The binder covers a patch of short strands and loops on its target, a gamma carbonic anhydrase family protein from Actinomycetota. This surface mixes acidic side chains with small polar and hydrophobic ones.

Target sequence: MPIYALGDLVPDIDSSAYIHPEAVVIGNVTIGSESSVWACAVLRGDDGVISVGNRSNVQDGAVIHTTPIYATTIGDNCTIGHLAHLEGCTIEDGALVGTASVVLHDARVQSGALVGANAVVTGGTVVPPGQWL

The binder is a nanobody, which starts as: EVQLVESGGGLVQAGGFLRLSCELRGSTFSLFSMAWFRQAPGKEREFVAGMLGKTTYAEFVKGRFTISRDNAKSTVYLQMSSLKPEDTAIYFCARKKYMNYNVASDEFDYWGRGTQVTVSS

Backbone model:
Amino acid sequence: MPIYALGDLVPDIDSSAYIHPEAVVIGNVTIGSESSVWACAVLRGDDGVISVGNRSNVQDGAVIHTTPIYATTIGDNCTIGHLAHLEGCTIEDGALVGTASVVLHDARVQSGALVGANAVVTGGTVVPPGQWL
Amino acid sequence: EVQLVESGGGLVQAGGFLRLSCELRGSTFSLFSMAWFRQAPGKEREFVAGMLGKTTYAEFVKGRFTISRDNAKSTVYLQMSSLKPEDTAIYFCARKKYMNYNVASDEFDYWGRGTQVTVSS
Repeated sequence: MPIYALGDLVPDIDSSAYIHPEAVVIGNVTIGSESSVWACAVLRGDDGVISVGNRSNVQDGAVIHTTPIYATTIGDNCTIGHLAHLEGCTIEDGALVGTASVVLHDARVQSGALVGANAVVTGGTVVPPGQWL
Repeated sequence: EVQLVESGGGLVQAGGFLRLSCELRGSTFSLFSMAWFRQAPGKEREFVAGMLGKTTYAEFVKGRFTISRDNAKSTVYLQMSSLKPEDTAIYFCARKKYMNYNVASDEFDYWGRGTQVTVSS
């Protein structure tokens, strides 16, 4: 099973969520109903919380980490693109984070936002609805 | 639509015990963004305890209250012990739409109607 406790930090994953056998989910991670985590994706909730809502997908090779100060939160109906890196940010419902993009601590990607492929959203940035290149 | 329904309040003598319940109704969810607040007459609403990734307690509880959850019942509990008259208040359950660690009441998006706790001497 690709789902690992880290001491007392145990992943809380809805029974309807799909976790690919080649994914890795570690520690303080919650994943809501009908969400999916694909091959080679890594969610590591060691220093803080990672929360994934309902019907969201974490695509192949995405790496999601977190911080003690800033939780990483992915809402409902989100797409986290292949090879994306998230750390300590908020992805609001329905937002799309493009392939190989980077979203850093205290950033907020608002509902209706699309972070373009290879984009870097630096710490503290608010990405409004619409495209972000 | 998200609804929070509190229960378990009542009248109890000082030193007594109560267990408050907060049922989350609506869509499926994680209980990691839930908290208890209280408000005494004429006072501001104040944070009591929360499940914000981990359990967090206000200083005034000093190990007297315990927050817990039952995911199967979509319910968060507040076990209250060693109750004092100053614990008399309406107790509210609250939830954040997006998880963060801030305990300020304006950081919470959904609120129950509250349950009265009265501690007599």

Numbering runs sequentially along each chain and follows no antibody scheme. Every structure and every effect on binding here is a computed prediction, not a measurement.

At the outset, the binder's CDR1 loop meets target D12, T30 and N54, and CDR2 reaches target N28. CDR3 stretches from target V49 to D93, while framework residues R69 and N71 contact target D12. Each mutant is made from and compared with the reference, the best design so far.

## Leucine at 98

What happens when CDR3 receives Y98L? The mutant scores far below the reference. Binder Y98 lies against target T73, T90, E92 and D93, and hydrogen-bonds to both the side chain and backbone of D93. With leucine, the binder cannot be placed reliably. Leucine is hydrophobic but has neither ring nor hydroxyl, so hydrophobicity alone appears insufficient here.

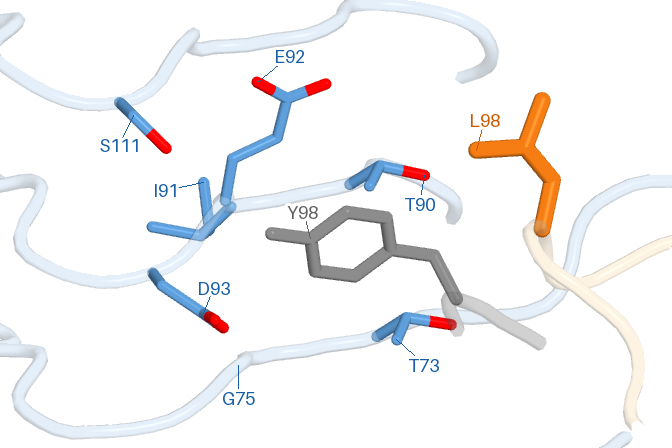
Y98L is overlaid on the reference pose near target T73, T90, E92 and D93, with the old side chain gray, the new one orange and target residues blue. Throughout, dashed lines are the polar contacts of just the one model drawn; only those that persist from model to model count as bonds in the text.

## Asparagine at 98, valine at 101

How does the binder fare with Y98N and Y101V together? It is predicted to bind much worse, and no clear binding pose emerges. Binder Y101 normally rests on target V49, I69 and A71 and hydrogen-bonds to the V49 backbone. Valine cannot offer that side-chain bond, and asparagine at 98, though polar, lacks tyrosine's reach. Either change could account for the loss.

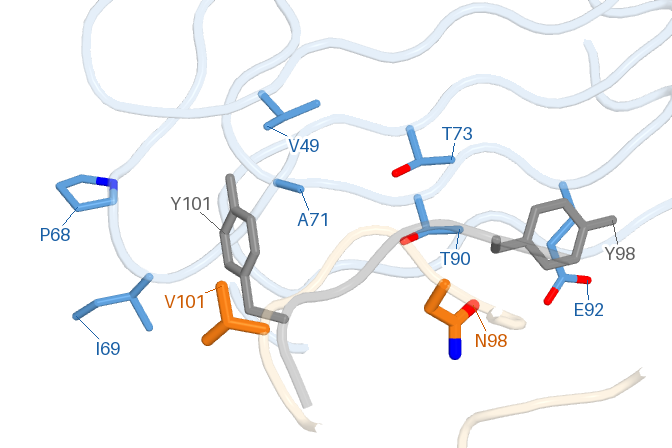
Y98N and Y101V are overlaid on the reference pose beside target V49, I69, A71, T73 and T90.

## Threonine at 97, tryptophan at 101

What about K97T with Y101W? The predicted effect is strongly negative, leaving the binder's placement uncertain. Binder K97 forms a salt bridge with target D93, which neutral threonine cannot replace. Tryptophan keeps position 101 aromatic, but its larger ring may fit poorly by target V49. This mutant does not separate the two effects.

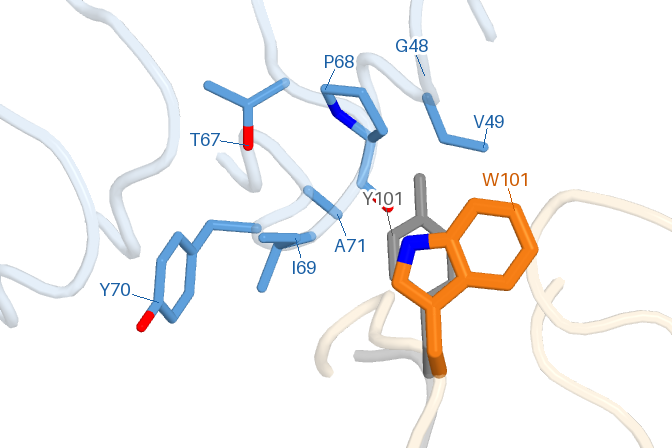
Y101W is overlaid on the reference pose among target V49, P68, I69 and A71.

## Lysine at 53, arginine at 101

What follows from adding positive charges through G53K and Y101R? This mutant scores far below the reference and has no dependable pose. Binder G53, in CDR2, hydrogen-bonds through its backbone to target N28, and a side chain may obstruct that approach. Arginine at 101 would also put a charge against the hydrophobic target residues V49 and I69. Both are plausible causes.

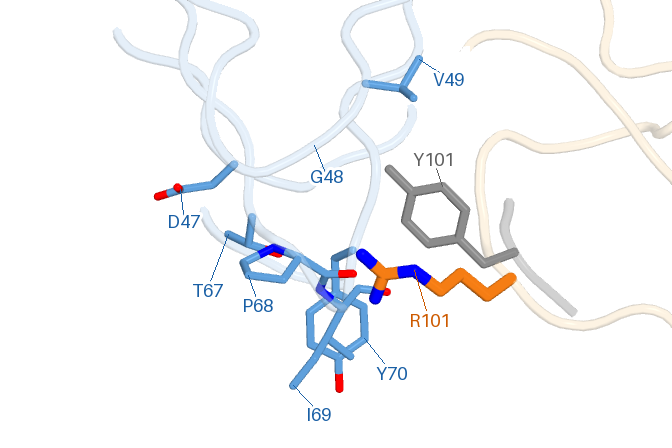
Y101R is overlaid on the reference pose near target D47, V49, P68 and I69.

## Arginine at 32

How does CDR1 respond to F32R? The change is predicted to be harmful. Binder F32 leans on target D12 and T30, whereas arginine touches D12 and hydrogen-bonds to target N28 and T30. Elsewhere, binder M99 gains contact with target S51, but binder T28 loses its backbone bond to target N54. The new hydrogen bonds may therefore come at the cost of a shifted loop.

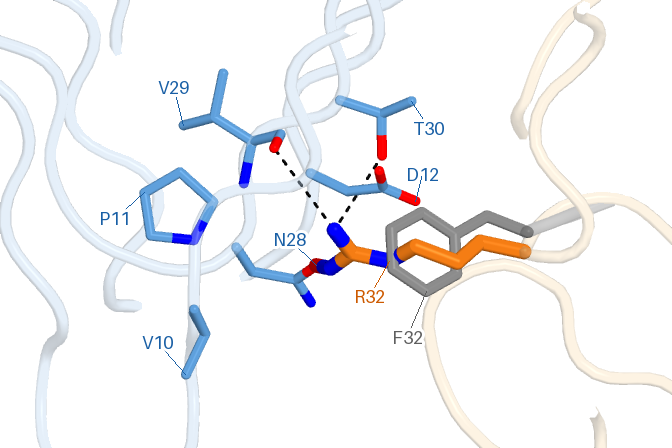
F32R is shown with target D12, N28 and T30.

## Asparagine at 53

What does G53N do by itself? Predicted binding is far worse. The reference has a backbone bond from binder G53 to target N28, while the mutant finds no convincing position on the target. Glycine takes little room and allows backbone angles that most residues resist, and either property may matter here.

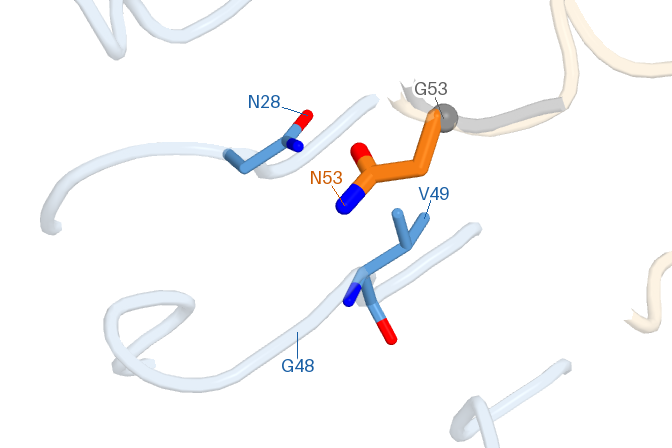
G53N is overlaid on the reference pose next to target N28, G48 and V49.

## Isoleucine at 28

Does T28I in CDR1 make a difference? Yes, it scores far below the reference, with no reliable pose. Binder T28 bonds to target N54 through its backbone, which isoleucine could in principle also do. The contacts thus leave this large loss unexplained.

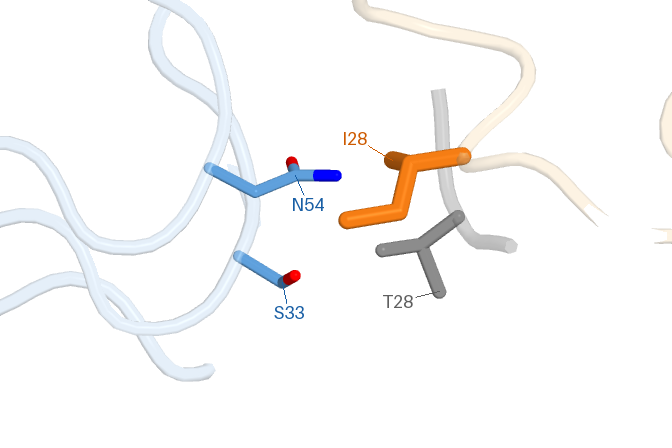
T28I is overlaid on the reference pose beside target S33 and N54.

## Serine at 28, arginine at 32

What if T28S accompanies F32R? The pair is predicted to be harmless, scoring about level with the starting design, which remains the reference. Binder S28 only grazes target N54, where threonine had a backbone bond, and R32 trades phenylalanine's packing for hydrogen bonds to target N28 and T30. Since F32R alone scores lower, serine seems to offset its cost, though the contacts do not show how.

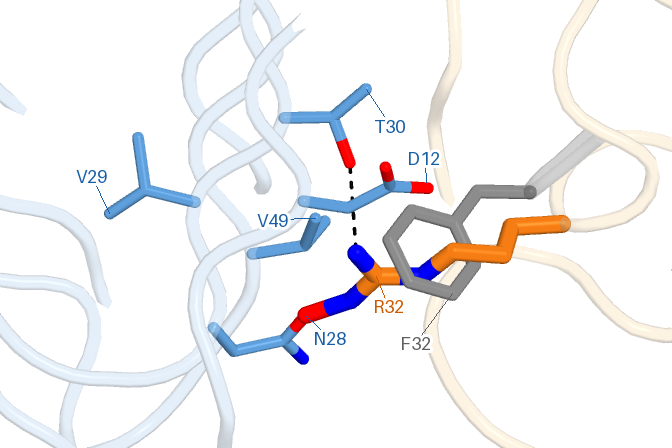
F32R is shown near target D12, N28, T30 and V49.

## Arginine at 28, threonine at 109

Where do T28R and D109T take the design? The mutant is predicted to bind better and becomes the reference, carrying both changes forward. Binder position 28 exchanges its backbone bond to target N54 for a salt bridge with target D14. Position 109, in CDR3, has no stable target contact before or after, although removing a negative charge might suit this acidic surface. The salt bridge is a tempting explanation, but neither change is tested alone here.

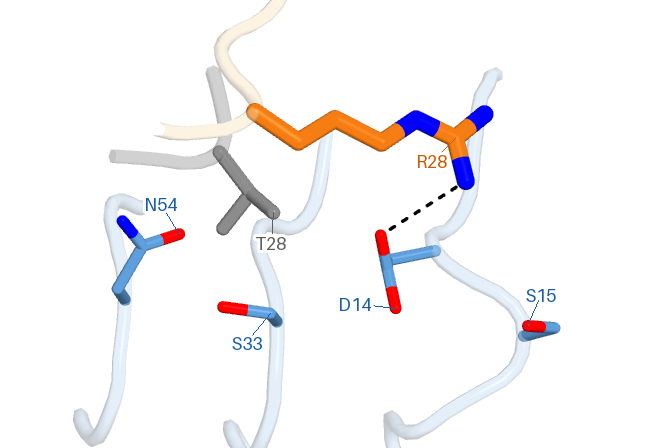
T28R is shown with target D14, S15, S33 and N54.

## Leucine at 53

How does the new reference take G53L? The predicted effect is strongly negative, and the binder no longer settles into a clear pose. Polar asparagine and hydrophobic leucine now share this result, as does lysine in a paired change. The approach to target N28 probably depends on glycine's small size or flexibility.

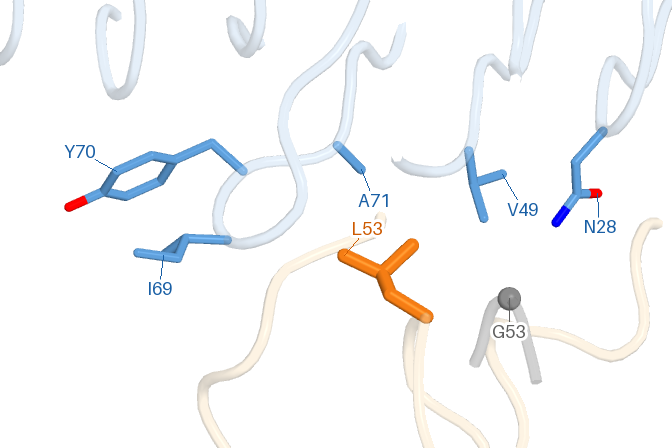
G53L is shown with target N28, V49, I69, Y70 and A71.

## Isoleucine at 32, arginine at 97

What comes of combining F32I and K97R? The mutant scores above the reference and replaces it, so both changes stay. Binder I32 sits against target T30 as phenylalanine did, and R97 retains the salt bridge to target D93. Binder R28 also gains a backbone bond to target N54. Each change preserves the chemistry while altering the shape, which may improve the fit, but their shares are unknown.

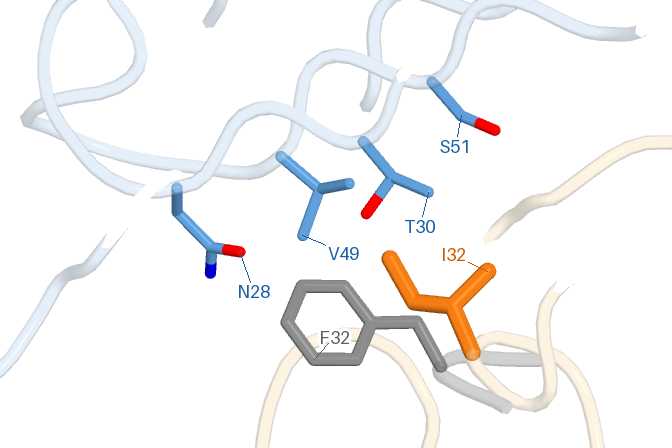
F32I is shown beside target N28, T30, V49 and S51.

## Valine at 100

Does N100V in CDR3 alter the prediction? It is predicted to be very harmful, and no trustworthy pose remains. Binder N100 only brushes target A71, so direct contacts do not explain the drop. Asparagine might instead support the loop shape that positions its neighbours, M99 and Y101.

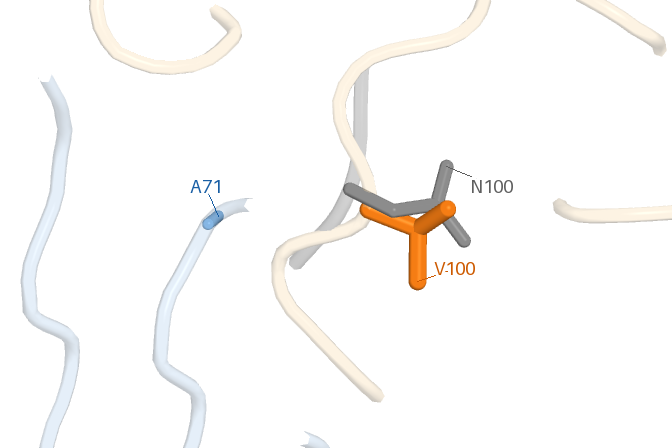
N100V is overlaid on the reference pose near target A71.

## Threonine at 28

What happens when R28T restores the original residue? The score is essentially unchanged, and the reference keeps R28. The salt bridge to target D14 disappears, while threonine makes a hydrogen bond to target N54 in place of arginine's backbone bond. In this background the bridge seems dispensable, a reason for caution in crediting it with the earlier gain.

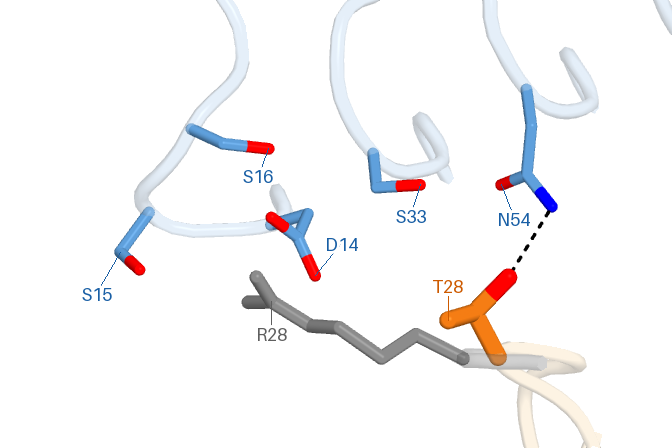
R28T is shown with target D14, S15, S33 and N54.

## Lysine at 30

What is the effect of S30K in CDR1? The change is predicted to be helpful, and this mutant becomes the reference. Binder S30 makes only slight contact with target T30. Lysine extends along target D12, D14 and T30 and forms a salt bridge with D12, while binder R28 gains contact with target S33. A long side chain with a positive tip probably suits this acidic stretch by supplying both packing and charge pairing.

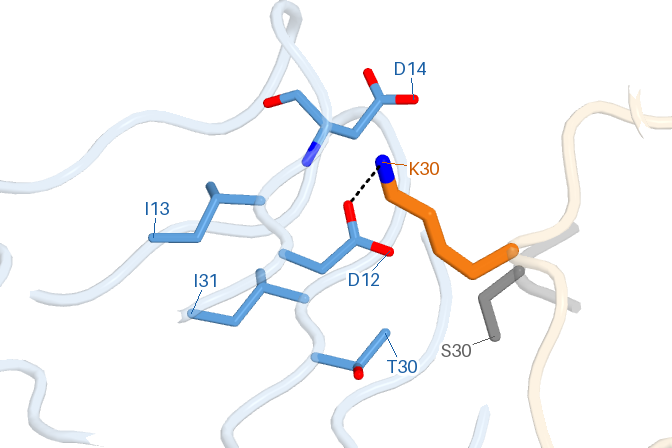
S30K is shown alongside target D12, D14 and T30.

## Threonine at 97, aspartate at 100

How do R97T and N100D act together? The mutant is predicted to bind far worse, with its position on the target unresolved. Threonine cannot keep the salt bridge to target D93, and aspartate adds negative charge at a binder position that lightly touches target A71. Both mutants containing T97 fare poorly, but each has a second change, so the need for a positive charge at 97 remains an inference.

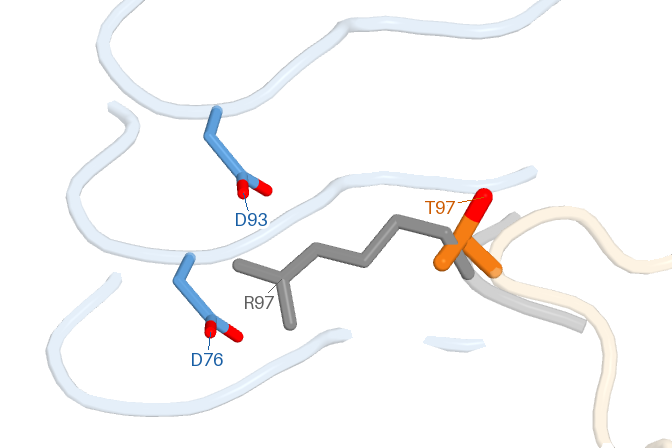
R97T is overlaid on the reference pose near target D76 and D93.

## Glycine at 54, tyrosine at 108

What do K54G in CDR2 and F108Y in CDR3 bring? Their combined predicted effect is about neutral, and neither is kept. These binder positions make no lasting contact with the target before or after the changes, which likely explains the tolerance.

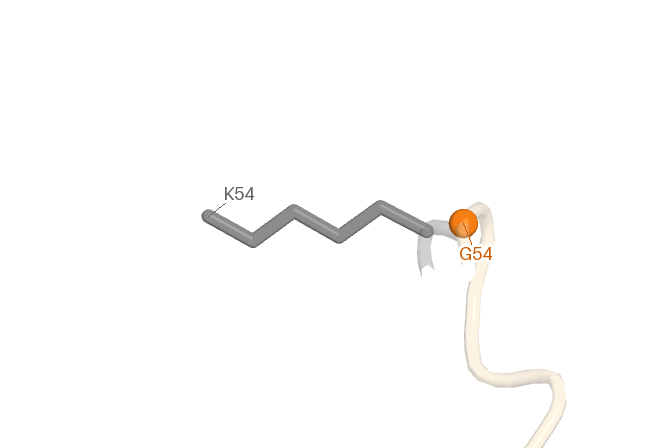
K54G is shown with no target residue close enough to be drawn.

## Alanine at 28, leucine at 29

How does CDR1 handle R28A with F29L? The mutant scores about level with the reference, which stays as it is. Binder A28 keeps the backbone bond to target N54 but gives up arginine's contacts with target D14, S15 and S33. Binder F29 skims target N54 and D76, and leucine skims only N54. Once again, the arginine side chain appears to contribute less than its contacts suggest.

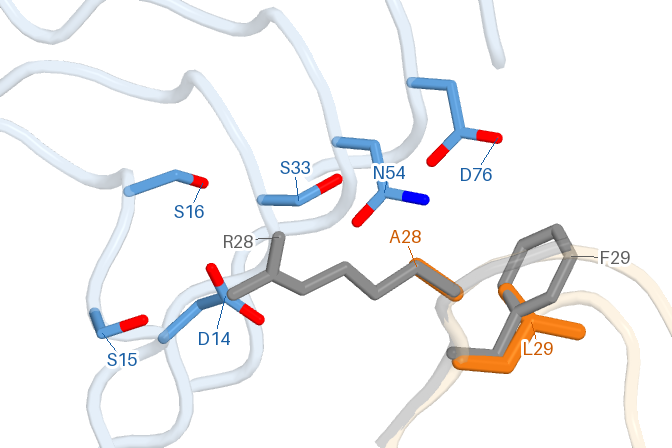
R28A and F29L are shown with target D14, S15, S33, N54 and D76.

## What the predictions favor

The best design overall carries T28R, S30K, F32I, K97R and D109T. It scores far above the starting design, and its interface is modelled with confidence.

Final sequence: EVQLVESGGGLVQAGGFLRLSCELRGSRFKLISMAWFRQAPGKEREFVAGMLGKTTYAEFVKGRFTISRDNAKSTVYLQMSSLKPEDTAIYFCARKRYMNYNVASDEFTYWGRGTQVTVSS

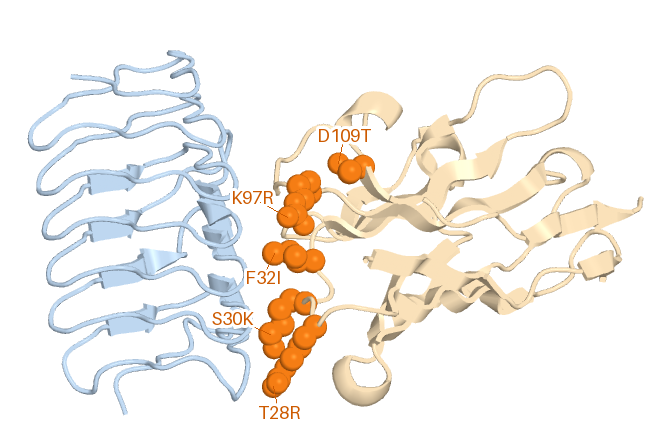
The whole final complex is shown with the target pale blue, the binder pale orange and side chains that differ from the start as orange spheres.

The predictions favor a CDR3 that keeps its tyrosines. Binder Y98 supplies a ring against target T73, T90 and E92 and hydrogen bonds to D93. Binder Y101 covers target V49 and the loop from P68 to A71, though it is only ever replaced alongside another change. Nearby, the favored binder has a positive residue at 97 facing target D93, and M99, never varied, lies on target V49 and bonds through its backbone to T73.

In CDR1, the clearest predicted gain comes from lysine at 30, paired with target D12. A hydrophobic residue at binder position 32 suits target T30. Position 28, beside target N54, accepts arginine, threonine or alanine in the backgrounds tested. In CDR2, glycine is favored at 53, next to target N28.

The binder changes that the predictions argue against are adding a side chain at 53, shrinking Y98, and introducing isoleucine at 28, valine at 100 or, on its own, arginine at 32. With less certainty, they also argue against replacing Y101 or removing the positive charge at 97.